# Substitutions in a nanobody against an actinomycete histidine phosphatase family protein

The target is a histidine phosphatase family protein from Actinomycetes, possibly just one domain of it. Its site comprises a strand, neighboring helices and a loop bearing acidic and aromatic side chains. The binder is a 123-residue nanobody.

Target sequence: MPDVIRLVTHAELEEATTNDRQLSVSARLEAVLADGRSVVLLDDRGWSQSGPPGIRRYVTAEQIEATARTVVGPDEPFGGRTWEQMEDDHWGHLAGLLRHRGVDVTGGQLARLPHDVVLGERLRAWLA

Starting nanobody: QVQLQESGGGLVQAGSSLRLACAATGSTSNINLMGWYRQAPGKQRGMVAIIDDEGYPTYADSVKGRFTISRDNAKNTVYLQMNSLKPEDTATYYCHASTLRGDPLFIIMFHYWGQGTQVTVSS

Modelled complex:
């Protein structure tokens, strides 16, 4: 298997739960291999955010990109765990998924890869 | 990281009952909503039942009176008791959980989904 060269999170508008006061977005995290193939790491994530009417005027592409990276990233610490332990557990688990597929990578290597966010067509249209 | 593990699906005859369970593990301290959504082939995923951390349920009209959602907060587990099952209840059932995140301008909820469990109701 080729090496992982970057991470990509695909963010897309969830129309059924987006309205004038609420934005809803799904997020799918993929590892991109050196040969251009992608491996899905997380596809069970997303978020909603609620605010004042006309919510679109308060939301930027940059905020969406940052939130997308957060929702596919490590969770906040619990049970006396540190941020570092949460990061190690998260990236270590995802690296394990790749190793089971024959991709040689550590959690630390994954955590340091470039990580792009790609906004889907519906989400780009919503922001325009 | 929140992980959701579903159980209890299967093939049953119309009029039968099934009980679904979904256990949340990981960073569960901020889970404020849990529930069940379903998706039949060719249809969008739709809410079936949700329950908040105080135990207040909300149901889709199509399941009211037949389905009951309950929550065990100590176990971070949600249950869906499905009675009087009909062929139109046939779908993949997905567990859902949400957590609250702090933000100066918004109420932000992160959403987590299970893998899905198949429920098939034959006539």
């Amino acid at each position: 298997m080729p090496d992982v060269i970057r991470l990509v999170t695909h963010a897309e508008l969830e129309e059924a739960t987006t309205n004038d006061r609420q934005l809803s977005v799904s997020a799918r995290l993929e590892a991109v291999l050196a040969d251009g193939r992608s491996v899905v790491l997380l596809d069970d994530r997303g978020w909603s955010q609620s605010g004042p009417p006309g919510i679109r005027r308060y939301v930027t592409a940059e905020q969406i990109e940052a939130t997308a990276r957060t929702v596919v990233g490590p969770d906040e610490p619990f049970g006396g765990r540190t941020w570092e332990q949460m990061e190690d557990d998260h990236w270590g688990h995802l690296a394990g998924l790749l190793r089971h597929r024959g991709v040689d990578v550590t959690g630390g290597q994954l955590a340091r890869l470039p990580h792009d966010v790609v906004l889907g067509e519906r989400l780009r249209a919503w922001l325009a | 990281q929140v992980q959701l593990q579903e159980s209890g699906g299967g093939l049953v005859q119309a009029g039968s009952s099934l009980r679904l369970a979904c256990a949340a593990t990981g960073s569960t301290s901020n889970i404020n909503l849990m529930g069940w959504y379903r998706q039949a082939p060719g249809k969008q995923r739709g809410m079936v039942a949700i329950i908040d951390d105080e135990g207040y349920p909300t149901y889709a009209d199509s399941v009211k009176g037949r389905f009951t959602i309950s929550r065990d907060n100590a176990k971070n587990t949600v249950y869906l008791q499905m009675n009087s099952l009909k062929p139109e209840d046939t779908a993949t059932y997905y567990c859902h959980a949400s957590t609250l995140r702090g933000d100066p301008l918004f109420i932000i909820m992160f959403h987590y989904w299970g893998q899905g469990t198949q429920v098939t109701v034959s006539s």

Every structure here is predicted, and every outcome reflects a computed assessment of the interface, not a measurement. Numbering is sequential along each chain and follows no antibody scheme. Each trial modifies the incumbent, the best design so far, and is compared with it.

## Trial 1: Arg101Ser

Arg101, in the binder's CDR3, lies against target Glu76 and forms a salt bridge with it. Replacing it with serine is computed to be strongly unfavorable, so the starting design stays. The variant cannot be placed on the target with confidence. Losing a long, positive side chain beside an acidic loop is a plausible cause.

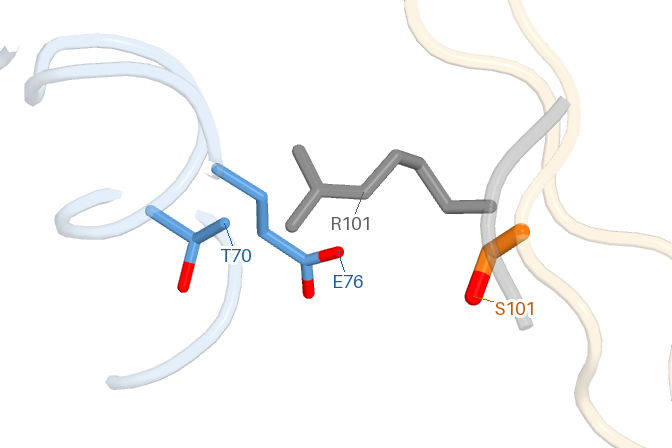
Arg101Ser near target Thr70 and Glu76, with the old side chain gray, the new one orange and target residues blue. Throughout, dashed lines are the polar contacts of just the one model drawn; some don't hold up in repeat predictions, and the text doesn't count them.

## Trial 2: Gly102Pro

Gly102 in CDR3 has no consistent contact with the target. The proline variant scores above the starting design and becomes the incumbent. Pro102 makes no lasting contact either, while binder Gln1 trades a hydrogen bond to target His90 for packing against it. The contacts do not explain the gain; proline may help by restricting the loop's backbone.

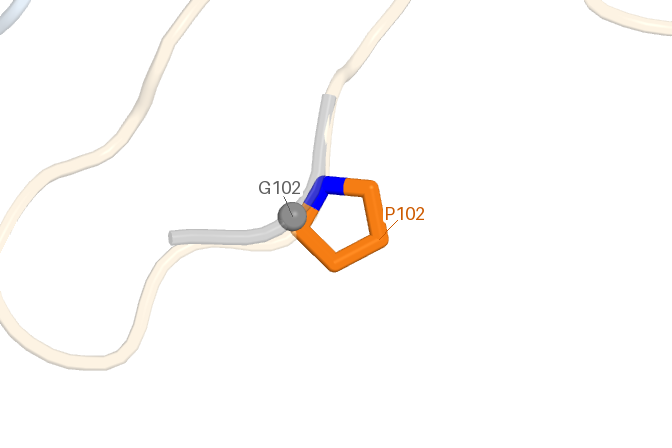
Gly102Pro, with no target residue near enough to draw.

## Trial 3: Arg101Gln + Phe110Ser

In this incumbent, Arg101 only grazes target Glu76. Phe110, also in CDR3, rests on target Trp47, Thr67, Thr70 and Val71. The pair comes out behind in the prediction and is dropped.

Gln101 just reaches target Thr70, and Ser110 only brushes target Gly46, Trp47 and Val71. Binder Trp113 also loses its backbone hydrogen bond to target Asp44. Uncovering a largely nonpolar patch probably hurts, but that cost cannot be separated from the lost charge.

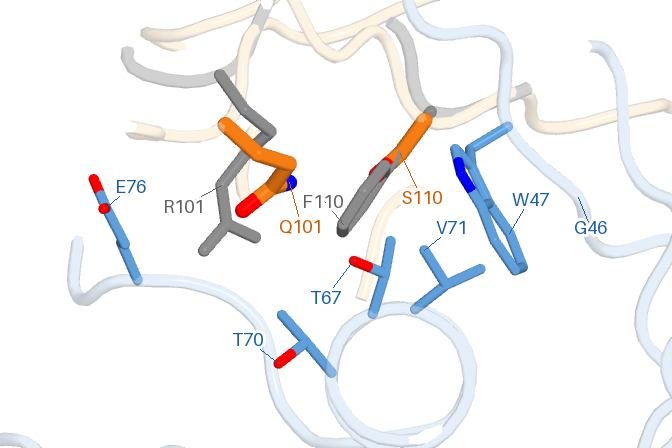
Arg101Gln + Phe110Ser with target Trp47, Thr67, Thr70, Val71 and Glu76.

## Trial 4: Ser29His

Ser29, in CDR1, makes slight contact with target Phe78. Histidine leaves the prediction essentially unchanged and is not adopted. Its ring does settle against target Phe78, but that added contact apparently counts for little on its own.

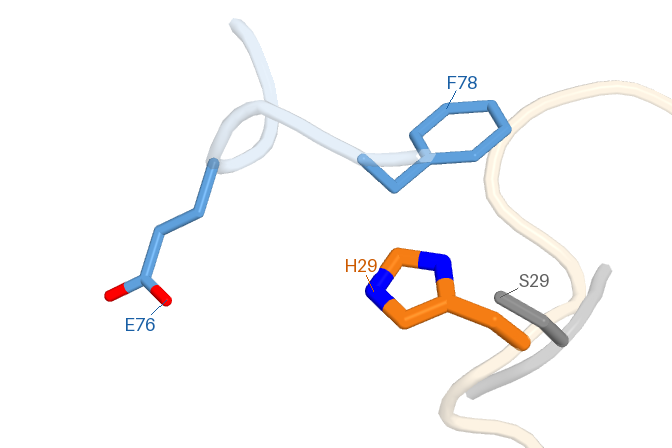
Ser29His beside target Glu76 and Phe78.

## Trial 5: Ser29His + Thr99Arg + Leu100Arg

Ser29 skims target Phe78, while Thr99 and Leu100 in CDR3 have no persistent target partners. The modelled interface improves, and all three substitutions are carried forward.

His29 again meets target Phe78, Arg99 forms a salt bridge with target Asp75, and Arg100 finds no regular partner. Since His29 alone was neutral, the arginines are the likelier contributors, and positive charge suits this acidic loop. Neither is tested alone, however, and His29 could matter in combination.

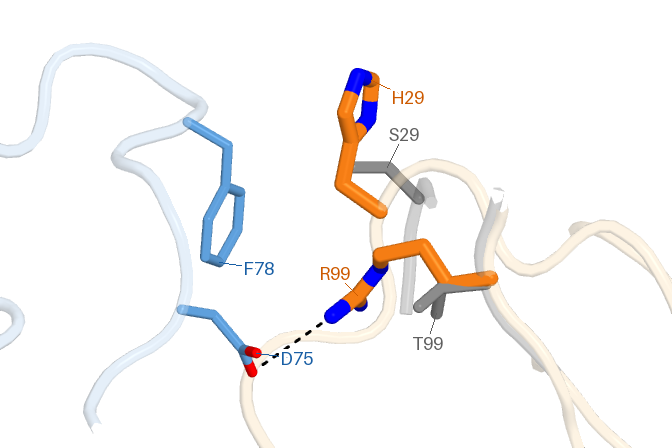
Ser29His and Thr99Arg with target Asp75 and Phe78.

## Trial 6: Arg99Lys + Ile107Gln + Phe110Ser

Arg99 pairs with target Asp75, Ile107 in CDR3 makes a backbone hydrogen bond with target Ser50, and Phe110 covers the patch around target Trp47. The predicted effect is negative, and the incumbent stands.

Gln107 keeps the backbone bond, but Lys99 hardly reaches target Asp75 and Ser110 gives up the ring's packing. Binder Arg101 switches its salt bridge from target Glu76 to Asp75. Either the lost Arg99 pairing or the missing ring could account for the decline.

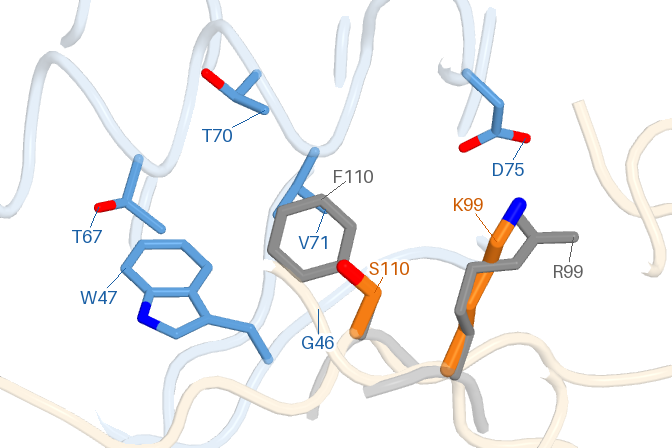
Arg99Lys and Phe110Ser with target Trp47, Thr67, Thr70, Val71 and Asp75.

## Trial 7: Arg101Lys

Arg101 here lies along target Glu76 and forms a salt bridge with it. Lysine scores about level with the incumbent, so arginine stays. Lys101 bridges to both Asp75 and Glu76 on the target. Taken with the serine result, this suggests that the position needs positive charge and reach more than arginine's particular shape.

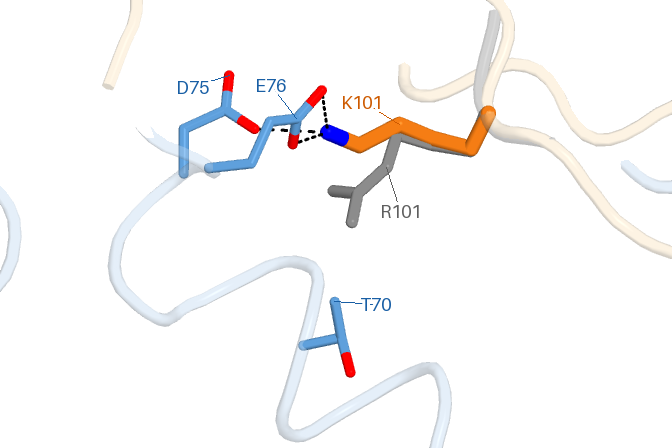
Arg101Lys near target Thr70, Asp75 and Glu76.

## Trial 8: Phe106Tyr

Phe106 in CDR3 nestles among target Gln49, Ser50, Ile55, Tyr58 and Val59. With tyrosine, the modelled interface deteriorates, and phenylalanine is retained.

Tyr106 contacts target Tyr58 and Gln63, giving up the rest of the original pocket. The added hydroxyl probably fits poorly near the nonpolar target Ile55 and Val59, displacing the ring. A new salt bridge from binder Arg99 to target Glu76 does not compensate.

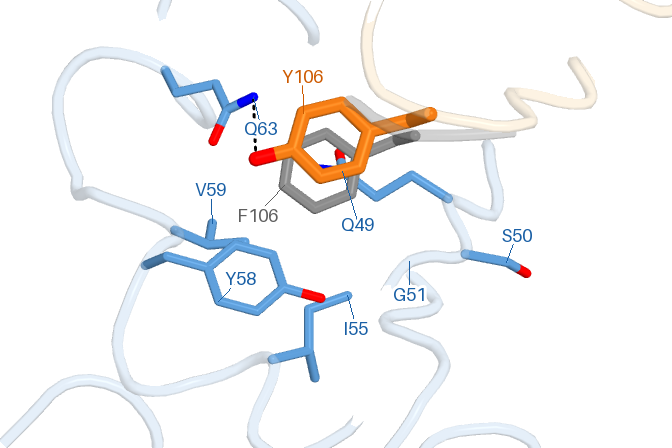
Phe106Tyr among target Gln49, Ser50, Ile55, Tyr58, Val59 and Gln63.

## Trial 9: Met109Phe + Tyr112Phe

Both positions are in CDR3: Met109 shares a backbone hydrogen bond with target Ser48, and Tyr112 leans on target Arg45. This variant comes out ahead in the prediction and takes over as the incumbent.

Both phenylalanines preserve those interactions. Binder His111 gains packing against target Ser48, while a few contacts lapse, including binder Phe110 with target Thr67. These shifts offer no clear explanation. The paired strand may sit better, but neither substitution can be credited individually.

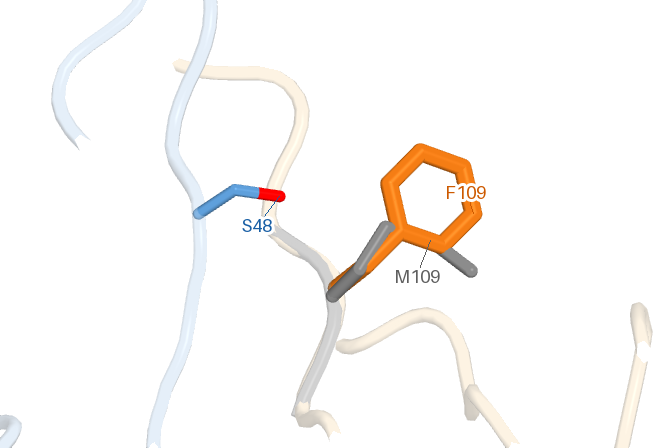
Met109Phe next to target Ser48.

## Trial 10: Phe106Leu + Ile108Tyr + Phe112Gln

Phe106 fills the pocket by target Ile55 and Tyr58, Ile108 in CDR3 touches target Gln49, and Phe112 lies against target Arg45. The combination scores far below the incumbent and is discarded.

No reliable binding position emerges, so there are no new contacts to interpret. Removing aromatic rings at both ends of the paired strand while adding bulk between them may disrupt too much at once.

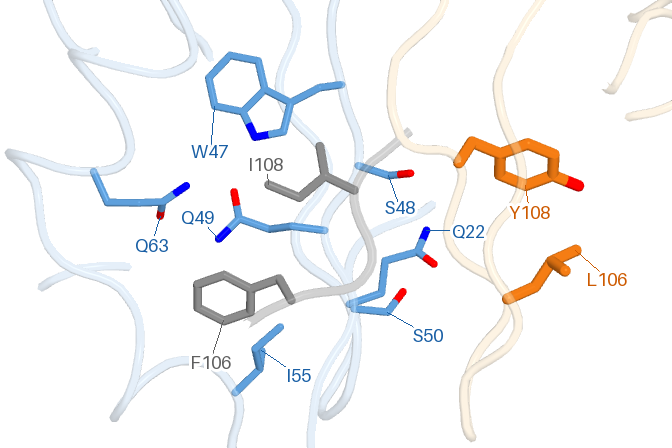
Phe106Leu and Ile108Tyr, overlaid on the incumbent's pose, with target Trp47, Gln49, Ser50, Ile55 and Gln63.

## Trial 11: Ser27Tyr + His29Lys + Phe110Ser

In CDR1, Ser27 touches and hydrogen-bonds to target Asp75, and His29 rests on target Phe78. Phe110 sits over target Trp47, Thr70 and Val71. The predicted effect is strongly negative, and none of the three is kept.

Tyr27 lies against target Asp75 and Phe78 without the hydrogen bond, Lys29 has no stable contact, and Ser110 again only skims its patch. Weakening CDR1 and CDR3 contacts together may explain the size of the drop.

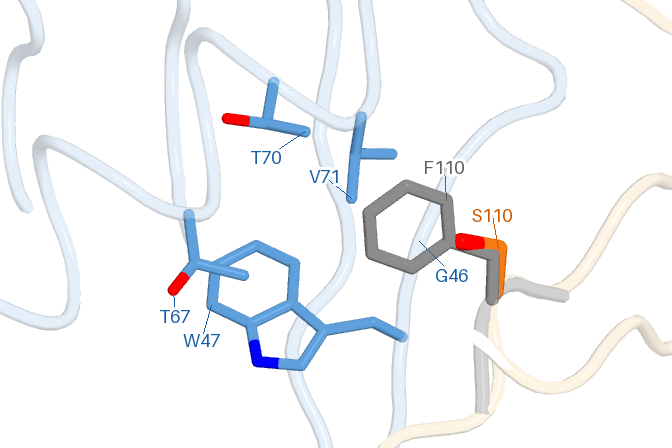
Phe110Ser with target Gly46, Trp47, Thr67, Thr70 and Val71.

## Trial 12: Phe110Ser + His111Gly

Phe110 covers target Trp47, Thr70 and Val71. Its CDR3 neighbor His111 contacts target Trp47 and Ser48, hydrogen-bonds to that serine, and pairs through its backbone with target Gly46. The variant falls far behind in the prediction, leaving the incumbent in place.

Gly111 retains only the backbone bond, and Ser110 makes marginal contact. Backbone pairing seems insufficient once both side chains around target Trp47 are stripped away, and glycine may also loosen the strand.

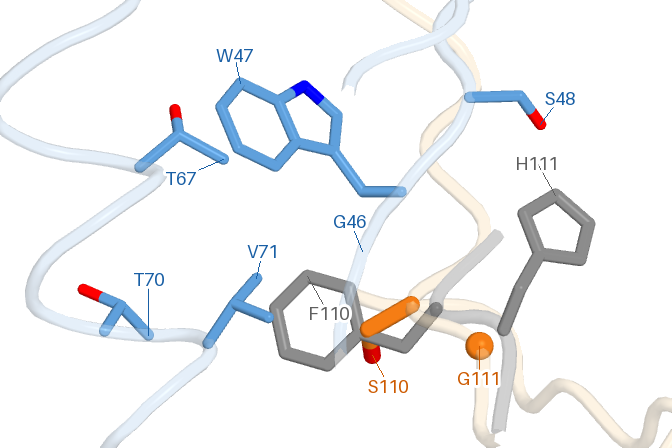
Phe110Ser + His111Gly with target Gly46, Trp47, Ser48, Thr70 and Val71.

## Trial 13: Ile107Glu + Phe109Tyr + Phe110Ala

Ile107 and Phe109 make backbone hydrogen bonds with target Ser50 and Ser48, respectively, and Phe110 occupies the patch by target Trp47. The modelled interface deteriorates sharply, so the set is rejected.

Both backbone bonds survive, but Ala110 scarcely reaches target Gly46 and Trp47. A methyl group is probably too small to replace the ring, although the new charge at 107 or hydroxyl at 109 could add to the loss.

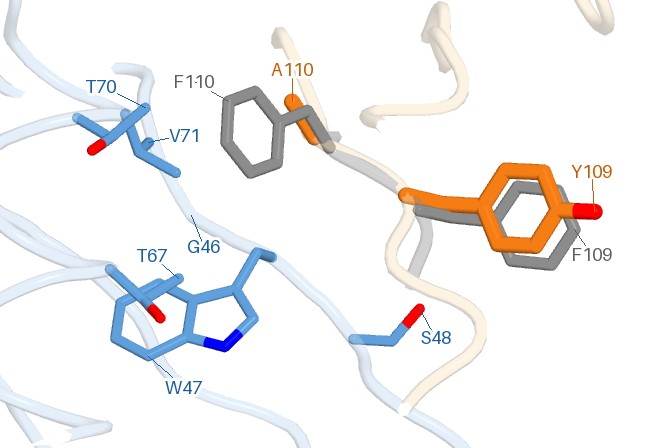
Phe109Tyr and Phe110Ala with target Trp47, Ser48, Thr67, Thr70 and Val71.

## Trial 14: Ser27Asp

Ser27 sits against target Asp75 and hydrogen-bonds to it. Aspartate is computed to be unfavorable, and serine remains. Asp27 touches target Asp75 and Phe78, but the hydrogen bond is gone and the carboxylates are now close together. Charge repulsion is the likely cost.

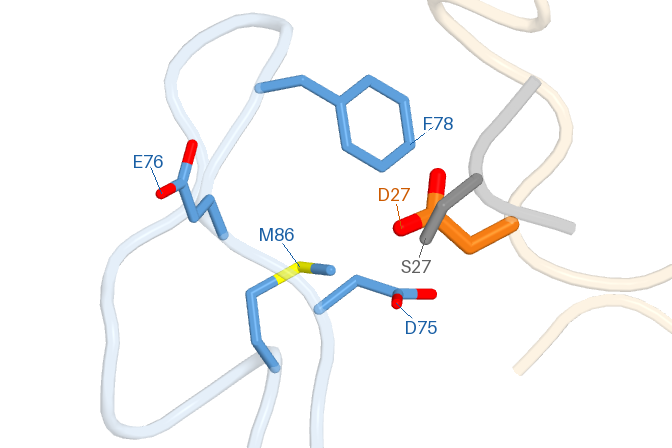
Ser27Asp near target Asp75, Glu76, Phe78 and Met86.

## Trial 15: His111Thr

His111 contacts target Trp47 and Ser48, with hydrogen bonds to Ser48 and the Gly46 backbone. The threonine variant scores below the incumbent and is set aside. Thr111 keeps the backbone pairing and adds another hydrogen bond to the backbone of target Gly46, but loses the histidine's side-chain contacts. A small polar group may be a poor trade for that packing.

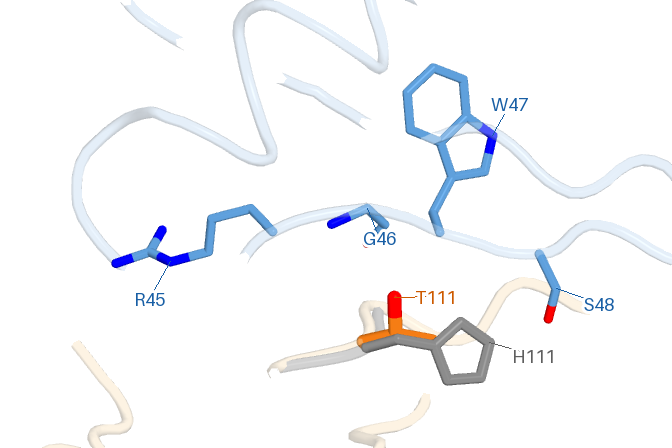
His111Thr along target Arg45, Gly46, Trp47 and Ser48.

## Trial 16: His111Val

The same histidine, which meets target Gly46, Trp47 and Ser48, now becomes valine. The predicted effect is neutral, and the incumbent keeps His111.

Val111 preserves the backbone bond and presses against target Gly46. The hydrogen bond to target Ser48 therefore looks dispensable. Valine and threonine have similar shapes, so their difference suggests that nonpolar packing can make up for the histidine where a hydroxyl cannot.

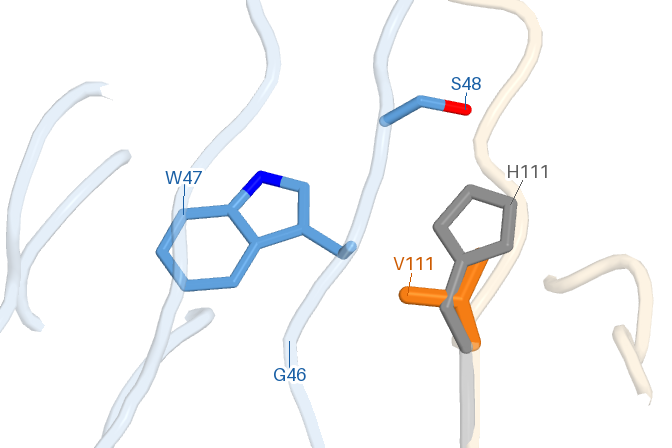
His111Val beside target Gly46, Trp47 and Ser48.

## Trial 17: Phe109Val + His111Leu

Phe109 pairs through its backbone with target Ser48, while His111 engages target Gly46, Trp47 and Ser48. Together, the substitutions are computed to be highly unfavorable and are not retained.

Both backbone bonds persist, and Leu111 lies against target Gly46 and Trp47, so the contacts leave the large drop unexplained. Phe109 may support the loop's shape, or leucine may fit worse than valine at 111.

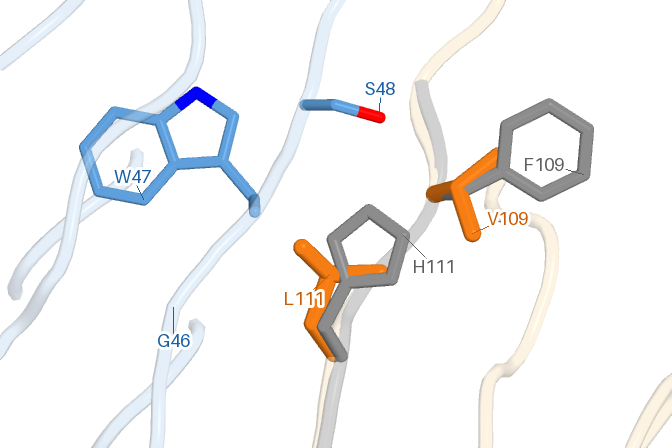
Phe109Val + His111Leu with target Gly46, Trp47 and Ser48.

## The final design

The best design is the one from trial 9, carrying Ser29His + Thr99Arg + Leu100Arg + Gly102Pro + Met109Phe + Tyr112Phe. It scores far above the start and its interface is confidently predicted, though real binding is untested.

Final nanobody: QVQLQESGGGLVQAGSSLRLACAATGSTHNINLMGWYRQAPGKQRGMVAIIDDEGYPTYADSVKGRFTISRDNAKNTVYLQMNSLKPEDTATYYCHASRRRPDPLFIIFFHFWGQGTQVTVSS

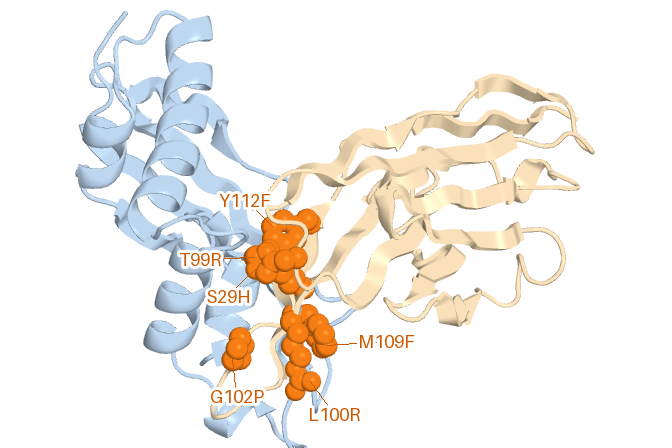
The final complex, with the target pale blue, the binder pale orange and side chains that differ from the start as orange spheres.

## What this target wants from a binder

The predictions favor a CDR3 that pairs with the target's strand: binder positions 107, 109 and 111, followed by framework Trp113, make backbone hydrogen bonds to target Ser50, Ser48, Gly46 and Asp44. Side chains still matter. Phenylalanine is preferred to tyrosine at 106, in the pocket by target Ile55 and Val59. Phe110 covers target Trp47, Thr70 and Val71, and every variant that shrinks it falls behind, though always with other substitutions present. Histidine or valine suits 111. Phe109 and Phe112 are favorable as a pair, and Pro102 helps without steadily touching the target.

At the acidic loop, the predictions favor arginine or lysine at binder position 101 and a hydrogen-bonding serine at 27. Arg99, paired with target Asp75, belongs to a favorable set with Arg100 and His29, the latter resting on target Phe78. They argue against negative charge beside target Asp75, a short neutral residue at 101, small side chains at 110, and an added hydroxyl in the form of Tyr106 or Thr111.